User: An exposed tryptophan stands out at this site on the ribonuclease P protein component from Caldimicrobium sp. What should I know about the nanobody facing it?

Target sequence: MASNNRLKLKRKEIERLFKEGKKIWLEDILLIIFLPNSLGIRRFAVVASRKVGKALKRNRAKRLLREFFRRNENIFPASADFILVASPKILSFKYSELEEKLKPKLSEEFSNAVP

Starting nanobody: QVQLQESGGGLVQAGGSLRLSCAASGNTDLILDMGWYRQAPGKERELVASILMGRSTIYADSVKGRFTISRDNAKNTVYLQMNSLKPEDTAVYYCAAILLPGYDLDYYDPDQIEYWGQGTQVTVSS

Co-folded model of the target and the binder:
């Protein structure tokens, strides 16, 4: 339990990310906010506004964000903290549609392999 | 801990325009969403337009193409430009802000906090 607390972003860390983090929009669907850390790991939190809907819809939005992060984790910068914020538009997608639309944009933002 | 001050409402002829403003003050660093809702007599309050993190917008179908929401991040102010107004747009318009201190996060799921303005009347005469 205590060791798992390093995997969890605390309130002050989330507040710092919101204030100081680099912000990258993937279309108007998903916002990534991030800062480097010194932990050698990726930590992330997911956020869905009440405007996404009631608890069921918010939970679905959060599941889509978690799946997107986990399936594409190697594209995200190593040793960094992330907040993924869902817009209400995310609910228009099945996961496969979401990935097809957003993965190319994610790769463009974080790729080192641009000629 | 956030105060919302609305302005710009009033009486206008059908086809006219109004611009609503909502200035946020206080502990504004954690505002996730700002937007406009309206309530006509005898109806439930409905979303008109909102803007997530200053960028991602949504609109009610009844106002698309006529209303534009925008945000001035430096002033923590959101605007609603209302064009081609119709009598059915008559309502009290409320500014709302949703803050992140109630987390909807993997490790916590506290309620998000909503703040509301007092409302401003918009009346569109035919």
């Amino acid at each position: 339990m205590a060791s798992n607390n390093r995997l969890k972003l605390k309130r002050k860390e989330i507040e710092r990310l919101f204030k100081e983090g680099k912000k990258i929009w993937l279309e108007d669907i998903l916002l990534i906010i991030f800062l480097p850390n010194s932990l050698g790991i990726r930590r992330f939190a997911v956020v869905a506004s009440r405007k996404v809907g009631k608890a069921l819809k918010r939970n679905r939005a959060k599941r889509l964000l978690r799946e997107f992060f986990r399936r594409n984790e190697n594209i995200f910068p190593a040793s960094a903290d992330f907040i993924l914020v869902a817009s209400p538009k995310i609910l228009s997608f099945k996961y496969s549609e979401l990935e097809e639309k957003l993965k190319p944009k994610l790769s463009e933002e974080f790729s080192n392999a641009v000629p | 801990q956030v105060q919302l001050q609305e302005s710009g409402g009033g009486l206008v002829q059908a086809g006219g325009s109004l611009r609503l403003s909502c200035a946020a003050s206080g502990n504004t660093d954690l505002i996730l969403d700002m937007g406009w809702y309206r309530q006509a007599p005898g109806k439930e309050r409905e979303l008109v337009a909102s803007i997530l993190m200053g960028r991602s917008t949504i609109y009610a179908d009844s106002v698309k193409g006529r209303f534009t929401i925008s945000r001035d991040n430096a002033k923590n102010t959101v605007y609603l430009q209302m064009n081609s107004l119709k009598p059915e747009d008559t309502a009290v318009y409320y500014c709302a802000a949703i803050l992140l201190p109630g987390y909807d996060l993997d490790y916590y799921d506290p309620d998000q906090i909503e703040y509301w303005g007092q409302g401003t009347q918009v009346t569109v005469s035919s």

Advisor: The nanobody's CDR2 lies against that tryptophan, the target's Trp25. Nearby are the target's hydrophobic Phe18 and Val47 and its basic Arg50, Lys51 and Lys62. Numbering runs sequentially along each chain, without an antibody scheme. All structures and binding effects here are computed, not measured.

User: What does Leu32→Ile do in the binder's CDR1?

Advisor: It is predicted to impair binding, though this variant's pose is too uncertain to interpret. The original leucine rests against the target's Phe18, Val47 and Ser49. Isoleucine branches closer to the backbone and may fit poorly there. Leucine stays.

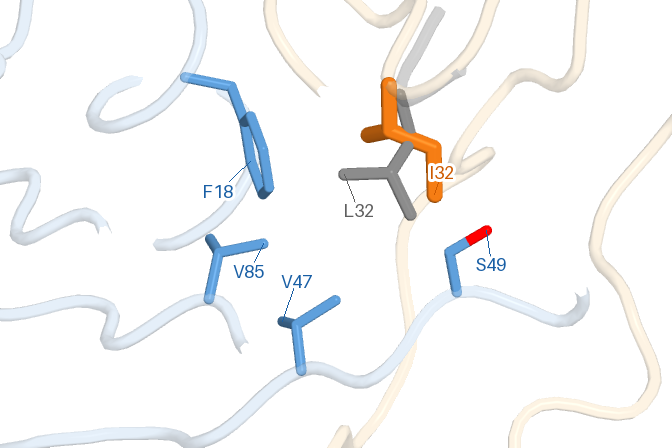
Leu32→Ile near the target's Phe18, Val47, Ser49 and Val85, with the old side chain gray, the new one orange and target residues blue. The close-ups each come from a single predicted structure, whose polar contacts are dashed; the discussion ignores those that don't recur across predictions.

User: What about Pro110→Leu in CDR3?

Advisor: Predicted affinity is essentially unchanged. Neither residue makes lasting contact with the target, so the starting sequence remains the working design.

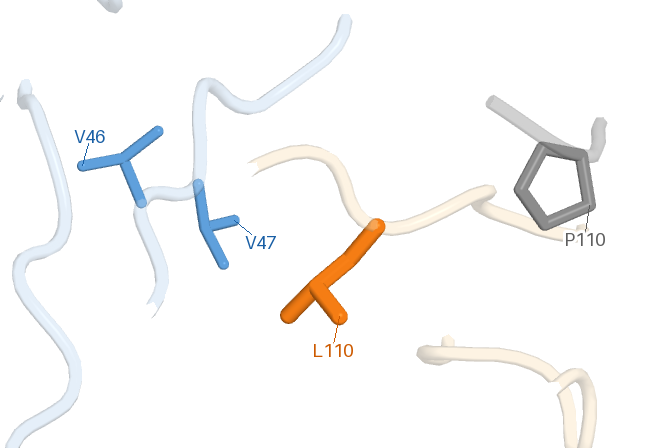
Pro110→Leu near the target's Val46 and Val47, with the old binder overlaid on the new pose.

User: And the paired CDR3 swaps Leu100→Ile/Pro110→Leu?

Advisor: Together they are computed to be favorable, and both enter the working design. Leu110 now nestles among the target's Ile14, Ala45, Val47 and Ile83, with a backbone-to-backbone hydrogen bond to Val46. Binder position 100 keeps Phe18 but gives up Val47, and the binder's Leu105 leaves Ile14. Since Leu110 alone changes little, Ile100 may let it settle into this hydrophobic patch.

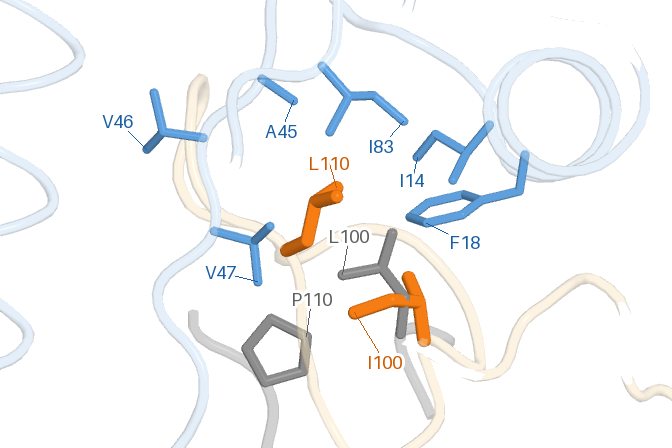
Leu100→Ile/Pro110→Leu by the target's Ile14, Phe18, Val47 and Ile83, with the old binder overlaid on the new pose.

User: How does Gly35→Glu in CDR1 fare?

Advisor: Predicted affinity falls, so glycine stays. Glycine only grazes the target's Lys51, whereas glutamate forms salt bridges to it and Arg50. However, the binder's Tyr37 loses Lys51, Leu32 loses Val85, and Tyr108 loses its backbone bond to Val46. The added bulk may unsettle the surrounding fit.

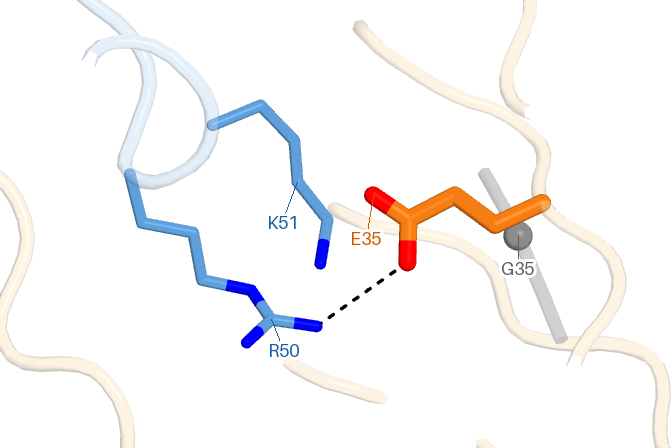
Gly35→Glu beside the target's Arg50 and Lys51.

User: And an uncharged residue there, Gly35→Ile?

Advisor: It is computed to be unfavorable, with no reliable pose from which to read contacts. Taken with glutamate, this suggests little room for a large side chain near the target's Lys51. Glycine is retained.

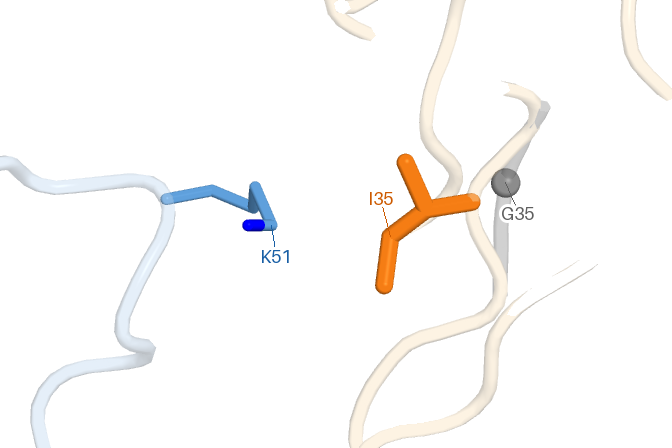
Gly35→Ile beside the target's Lys51.

User: What happens with Ser56→Val in CDR2?

Advisor: Predicted affinity rises sharply, and the working design takes valine. Serine touches the target's Trp25; valine keeps that contact and also meets Asp28 and Ser87. Its methyl groups probably fill the space beside the tryptophan ring better than a small polar side chain.

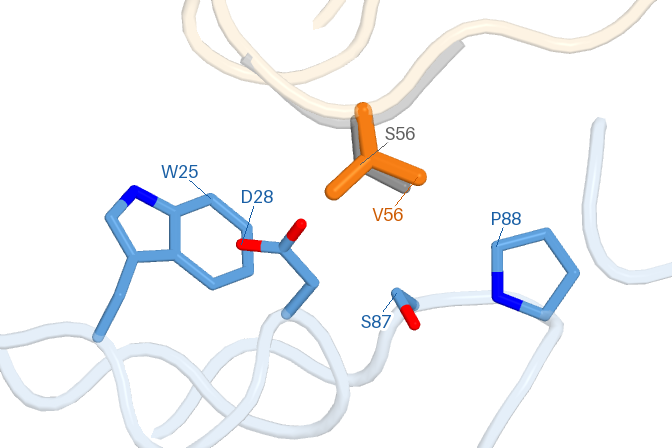
Ser56→Val among the target's Trp25, Asp28, Ser87 and Pro88.

User: Back in CDR1, what about Leu32→Met?

Advisor: Predicted affinity is much lower. In the working design, leucine lies against the target's Val47, Ser49 and Val85, and methionine trades those for Phe18. Given the isoleucine result, leucine's particular shape seems to matter beyond its hydrophobicity, and it stays.

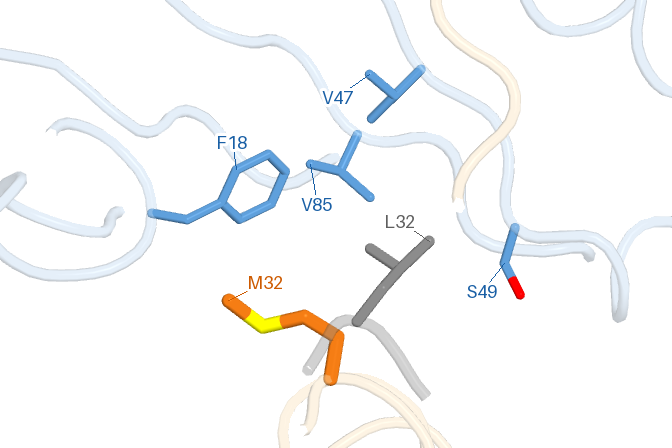
Leu32→Met near the target's Phe18, Val47, Ser49 and Val85.

User: How about Asp33→Glu/Leu105→Gly, in CDR1 and CDR3?

Advisor: The pair is predicted to improve binding and is carried forward. Glutamate preserves aspartate's hydrogen bond to the target's Ser49 and salt bridge to Lys51, and also bonds to the Arg50 backbone. The binder's Tyr37 now hydrogen-bonds to Lys51. Leu105 only brushes the target's Lys8, so glycine sacrifices little. Glutamate's reach is a plausible explanation, but neither swap is tested alone.

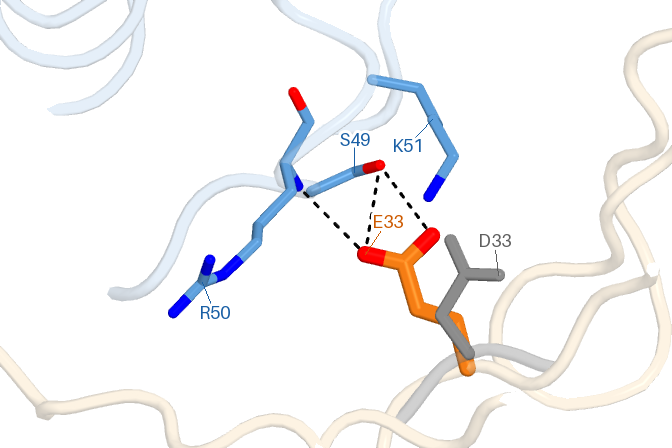
Asp33→Glu beside the target's Ser49, Arg50 and Lys51.

User: What does Gln112→Val do in CDR3?

Advisor: Predicted affinity falls, so glutamine remains. It lies along the target's Val47 and Arg50 and hydrogen-bonds to the Ala48 backbone, while its own backbone bonds to Arg50. Valine, shorter and lacking an amide, makes only glancing contact, and the binder's Tyr103 also slips off Lys8 and Leu9.

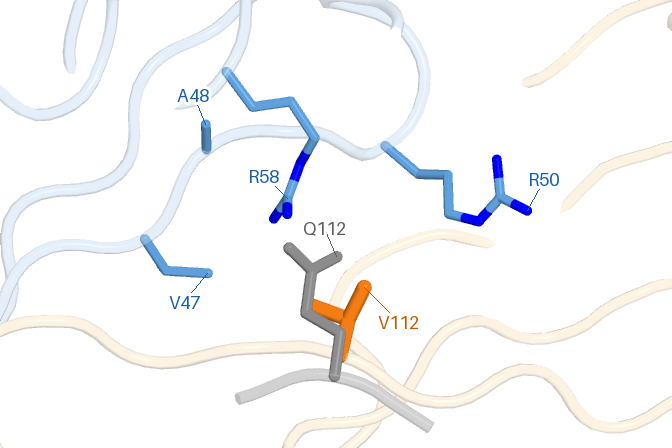
Gln112→Val near the target's Val47, Ala48, Arg50 and Arg58.

User: And Asp29→Leu/Ile58→Asp, in CDR1 and CDR2?

Advisor: This variant is computed to be strongly unfavorable and is set aside. Leu29 keeps the target's Lys19 and adds Glu15. Ile58 sits against the target's Lys51 and Pro88, while aspartate scarcely reaches the lysine. The binder's Asp109 also loses its salt bridge to Lys62. Lost nonpolar contact at 58 may contribute, though either swap could be responsible.

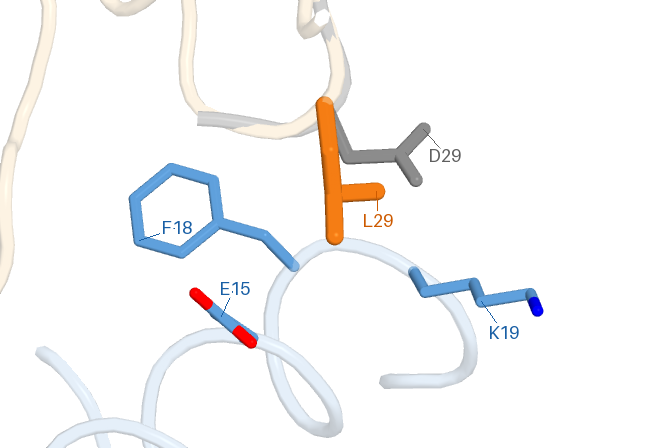
Asp29→Leu near the target's Glu15, Phe18 and Lys19.

User: What about Ser50→Thr/Leu110→Ile, in CDR2 and CDR3?

Advisor: Predicted affinity falls steeply, and neither is kept. Thr50 meets the target's Lys51 more fully than serine. Ile110 holds Val47 but loses Ala45, Ile83 and the backbone bond to Val46, and the binder's Tyr103 loses Lys8 and its bond to Leu9. Isoleucine's branching may misfit this patch, although threonine's share is unknown.

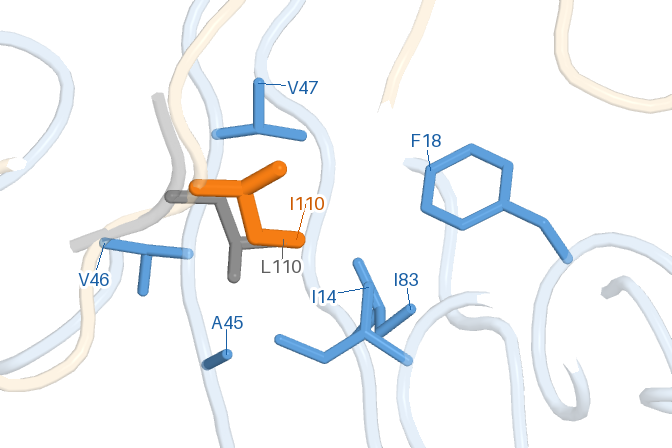
Leu110→Ile by the target's Ala45, Val46, Val47 and Ile83.

User: How does Arg55→Val/Tyr103→Arg compare, again in CDR2 and CDR3?

Advisor: It is predicted to impair binding, leaving the working design as it is. Val55 touches the target's Lys23, giving up arginine's contact with Trp25 and salt bridge to Asp28. Tyr103 rests on the target's Lys8, Leu9 and Ile14 and hydrogen-bonds to the Leu9 backbone; arginine merely skims Arg11. Either loss could matter.

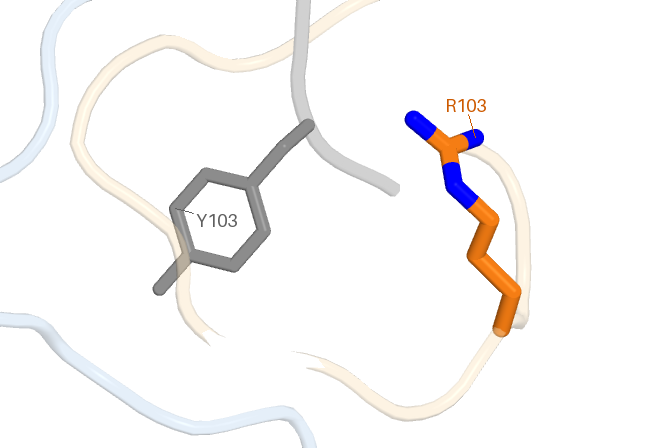
Tyr103→Arg, with the old binder overlaid on the new pose and no target residue close enough to draw.

User: And Tyr103→Asp by itself?

Advisor: Predicted affinity is lower, so tyrosine stays. Aspartate makes only faint contact around the target's Leu9 and Ile14. The binder's Gly105 gains a backbone bond to Leu9, but Glu33 loses its Lys51 salt bridge. Even with basic residues nearby, a negative charge apparently cannot replace the ring.

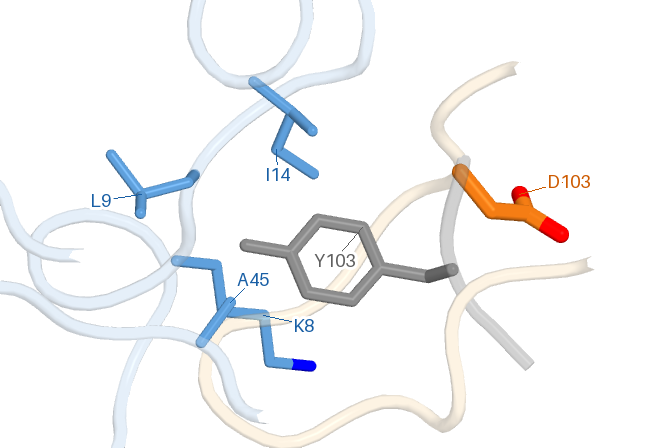
Tyr103→Asp near the target's Lys8, Leu9, Ile14 and Ala45.

User: What about Pro101→Arg in the same loop?

Advisor: Predicted affinity is higher, and arginine joins the working design. Both residues hydrogen-bond through their backbone to the target's Arg11, so local contacts don't explain the gain. The binder's Ile100 now reaches Val47, perhaps because removing proline relaxes the loop.

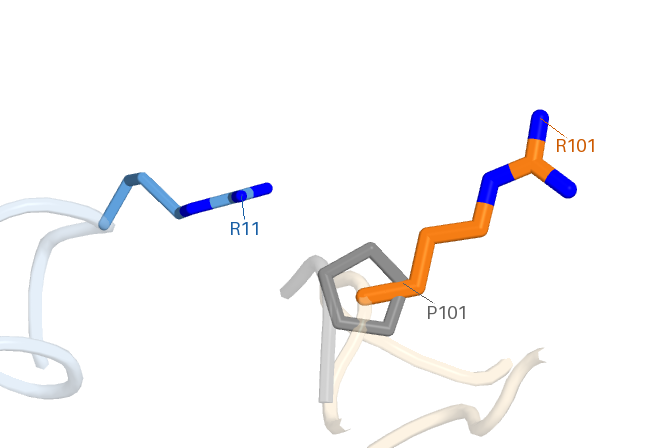
Pro101→Arg beside the target's Arg11.

User: And Leu30→Gly/Tyr103→Asn, in CDR1 and CDR3?

Advisor: The pair is predicted to impair binding severely and is dropped. Leu30 covers the target's Glu15 and Phe18, while glycine hardly touches the latter. Asparagine loses tyrosine's hold on Leu9 and Ile14 and only grazes Lys8. The binder's Asp104 also loses a salt bridge to Lys62. Both swaps remove nonpolar surface, and their effects cannot be separated.

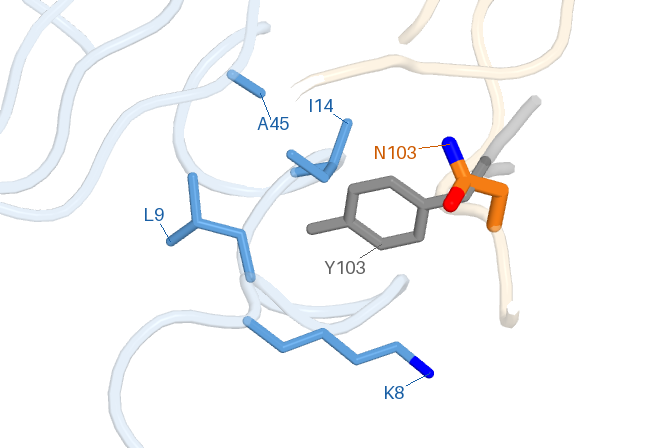
Tyr103→Asn near the target's Lys8, Leu9, Ile14 and Ala45.

User: What does Glu33→Gln/Asp109→Tyr do in those loops?

Advisor: Predicted affinity holds about level, so the working design stands. Gln33 keeps the hydrogen bond to the target's Ser49 but loses the Lys51 salt bridge and the Arg50 backbone bond. Tyr109 replaces salt bridges to Lys62 and Arg66 with packing against them and Val46. New packing may offset the lost charge pairs.

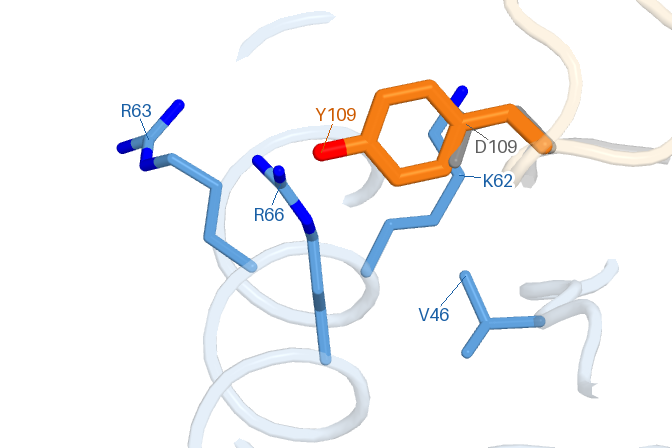
Asp109→Tyr among the target's Val46, Lys62, Arg63 and Arg66.

User: Which design comes out best overall?

Advisor: The one carrying Asp33→Glu/Ser56→Val/Leu100→Ile/Pro101→Arg/Leu105→Gly/Pro110→Leu. Its predicted affinity is far higher than the starting nanobody's, and its interface is modelled with confidence.

Final nanobody: QVQLQESGGGLVQAGGSLRLSCAASGNTDLILEMGWYRQAPGKERELVASILMGRVTIYADSVKGRFTISRDNAKNTVYLQMNSLKPEDTAVYYCAAILIRGYDGDYYDLDQIEYWGQGTQVTVSS

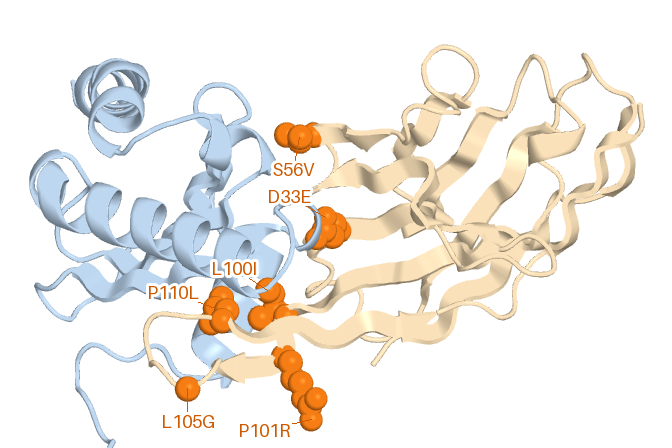
The whole final complex, with the target pale blue, the binder pale orange and side chains that differ from the start as orange spheres.

User: So what does this target want from a binder?

Advisor: The predictions favor closely fitted nonpolar side chains: binder Val56 beside the target's Trp25, Leu32 and Ile100 against Phe18 and Val47, and Leu110 among Ile14, Ala45 and Ile83. They also favor the binder's aromatic Tyr103 over Leu9 and Ile14, and Gln112's amide reaching the Ala48 backbone. Acidic binder residues at 33 and 109 complement the target's Lys51, Lys62 and Arg66, though neutral replacements are tolerated together.

The predictions argue against bulk at binder position 35, isoleucine or methionine at 32, and trading away Tyr103 or Gln112. Evidence for keeping the binder's Leu30, Arg55 and Ile58, and for avoiding isoleucine at 110, comes only from paired swaps. Even on this basic surface, an extra salt bridge is not favored when the surrounding fit suffers.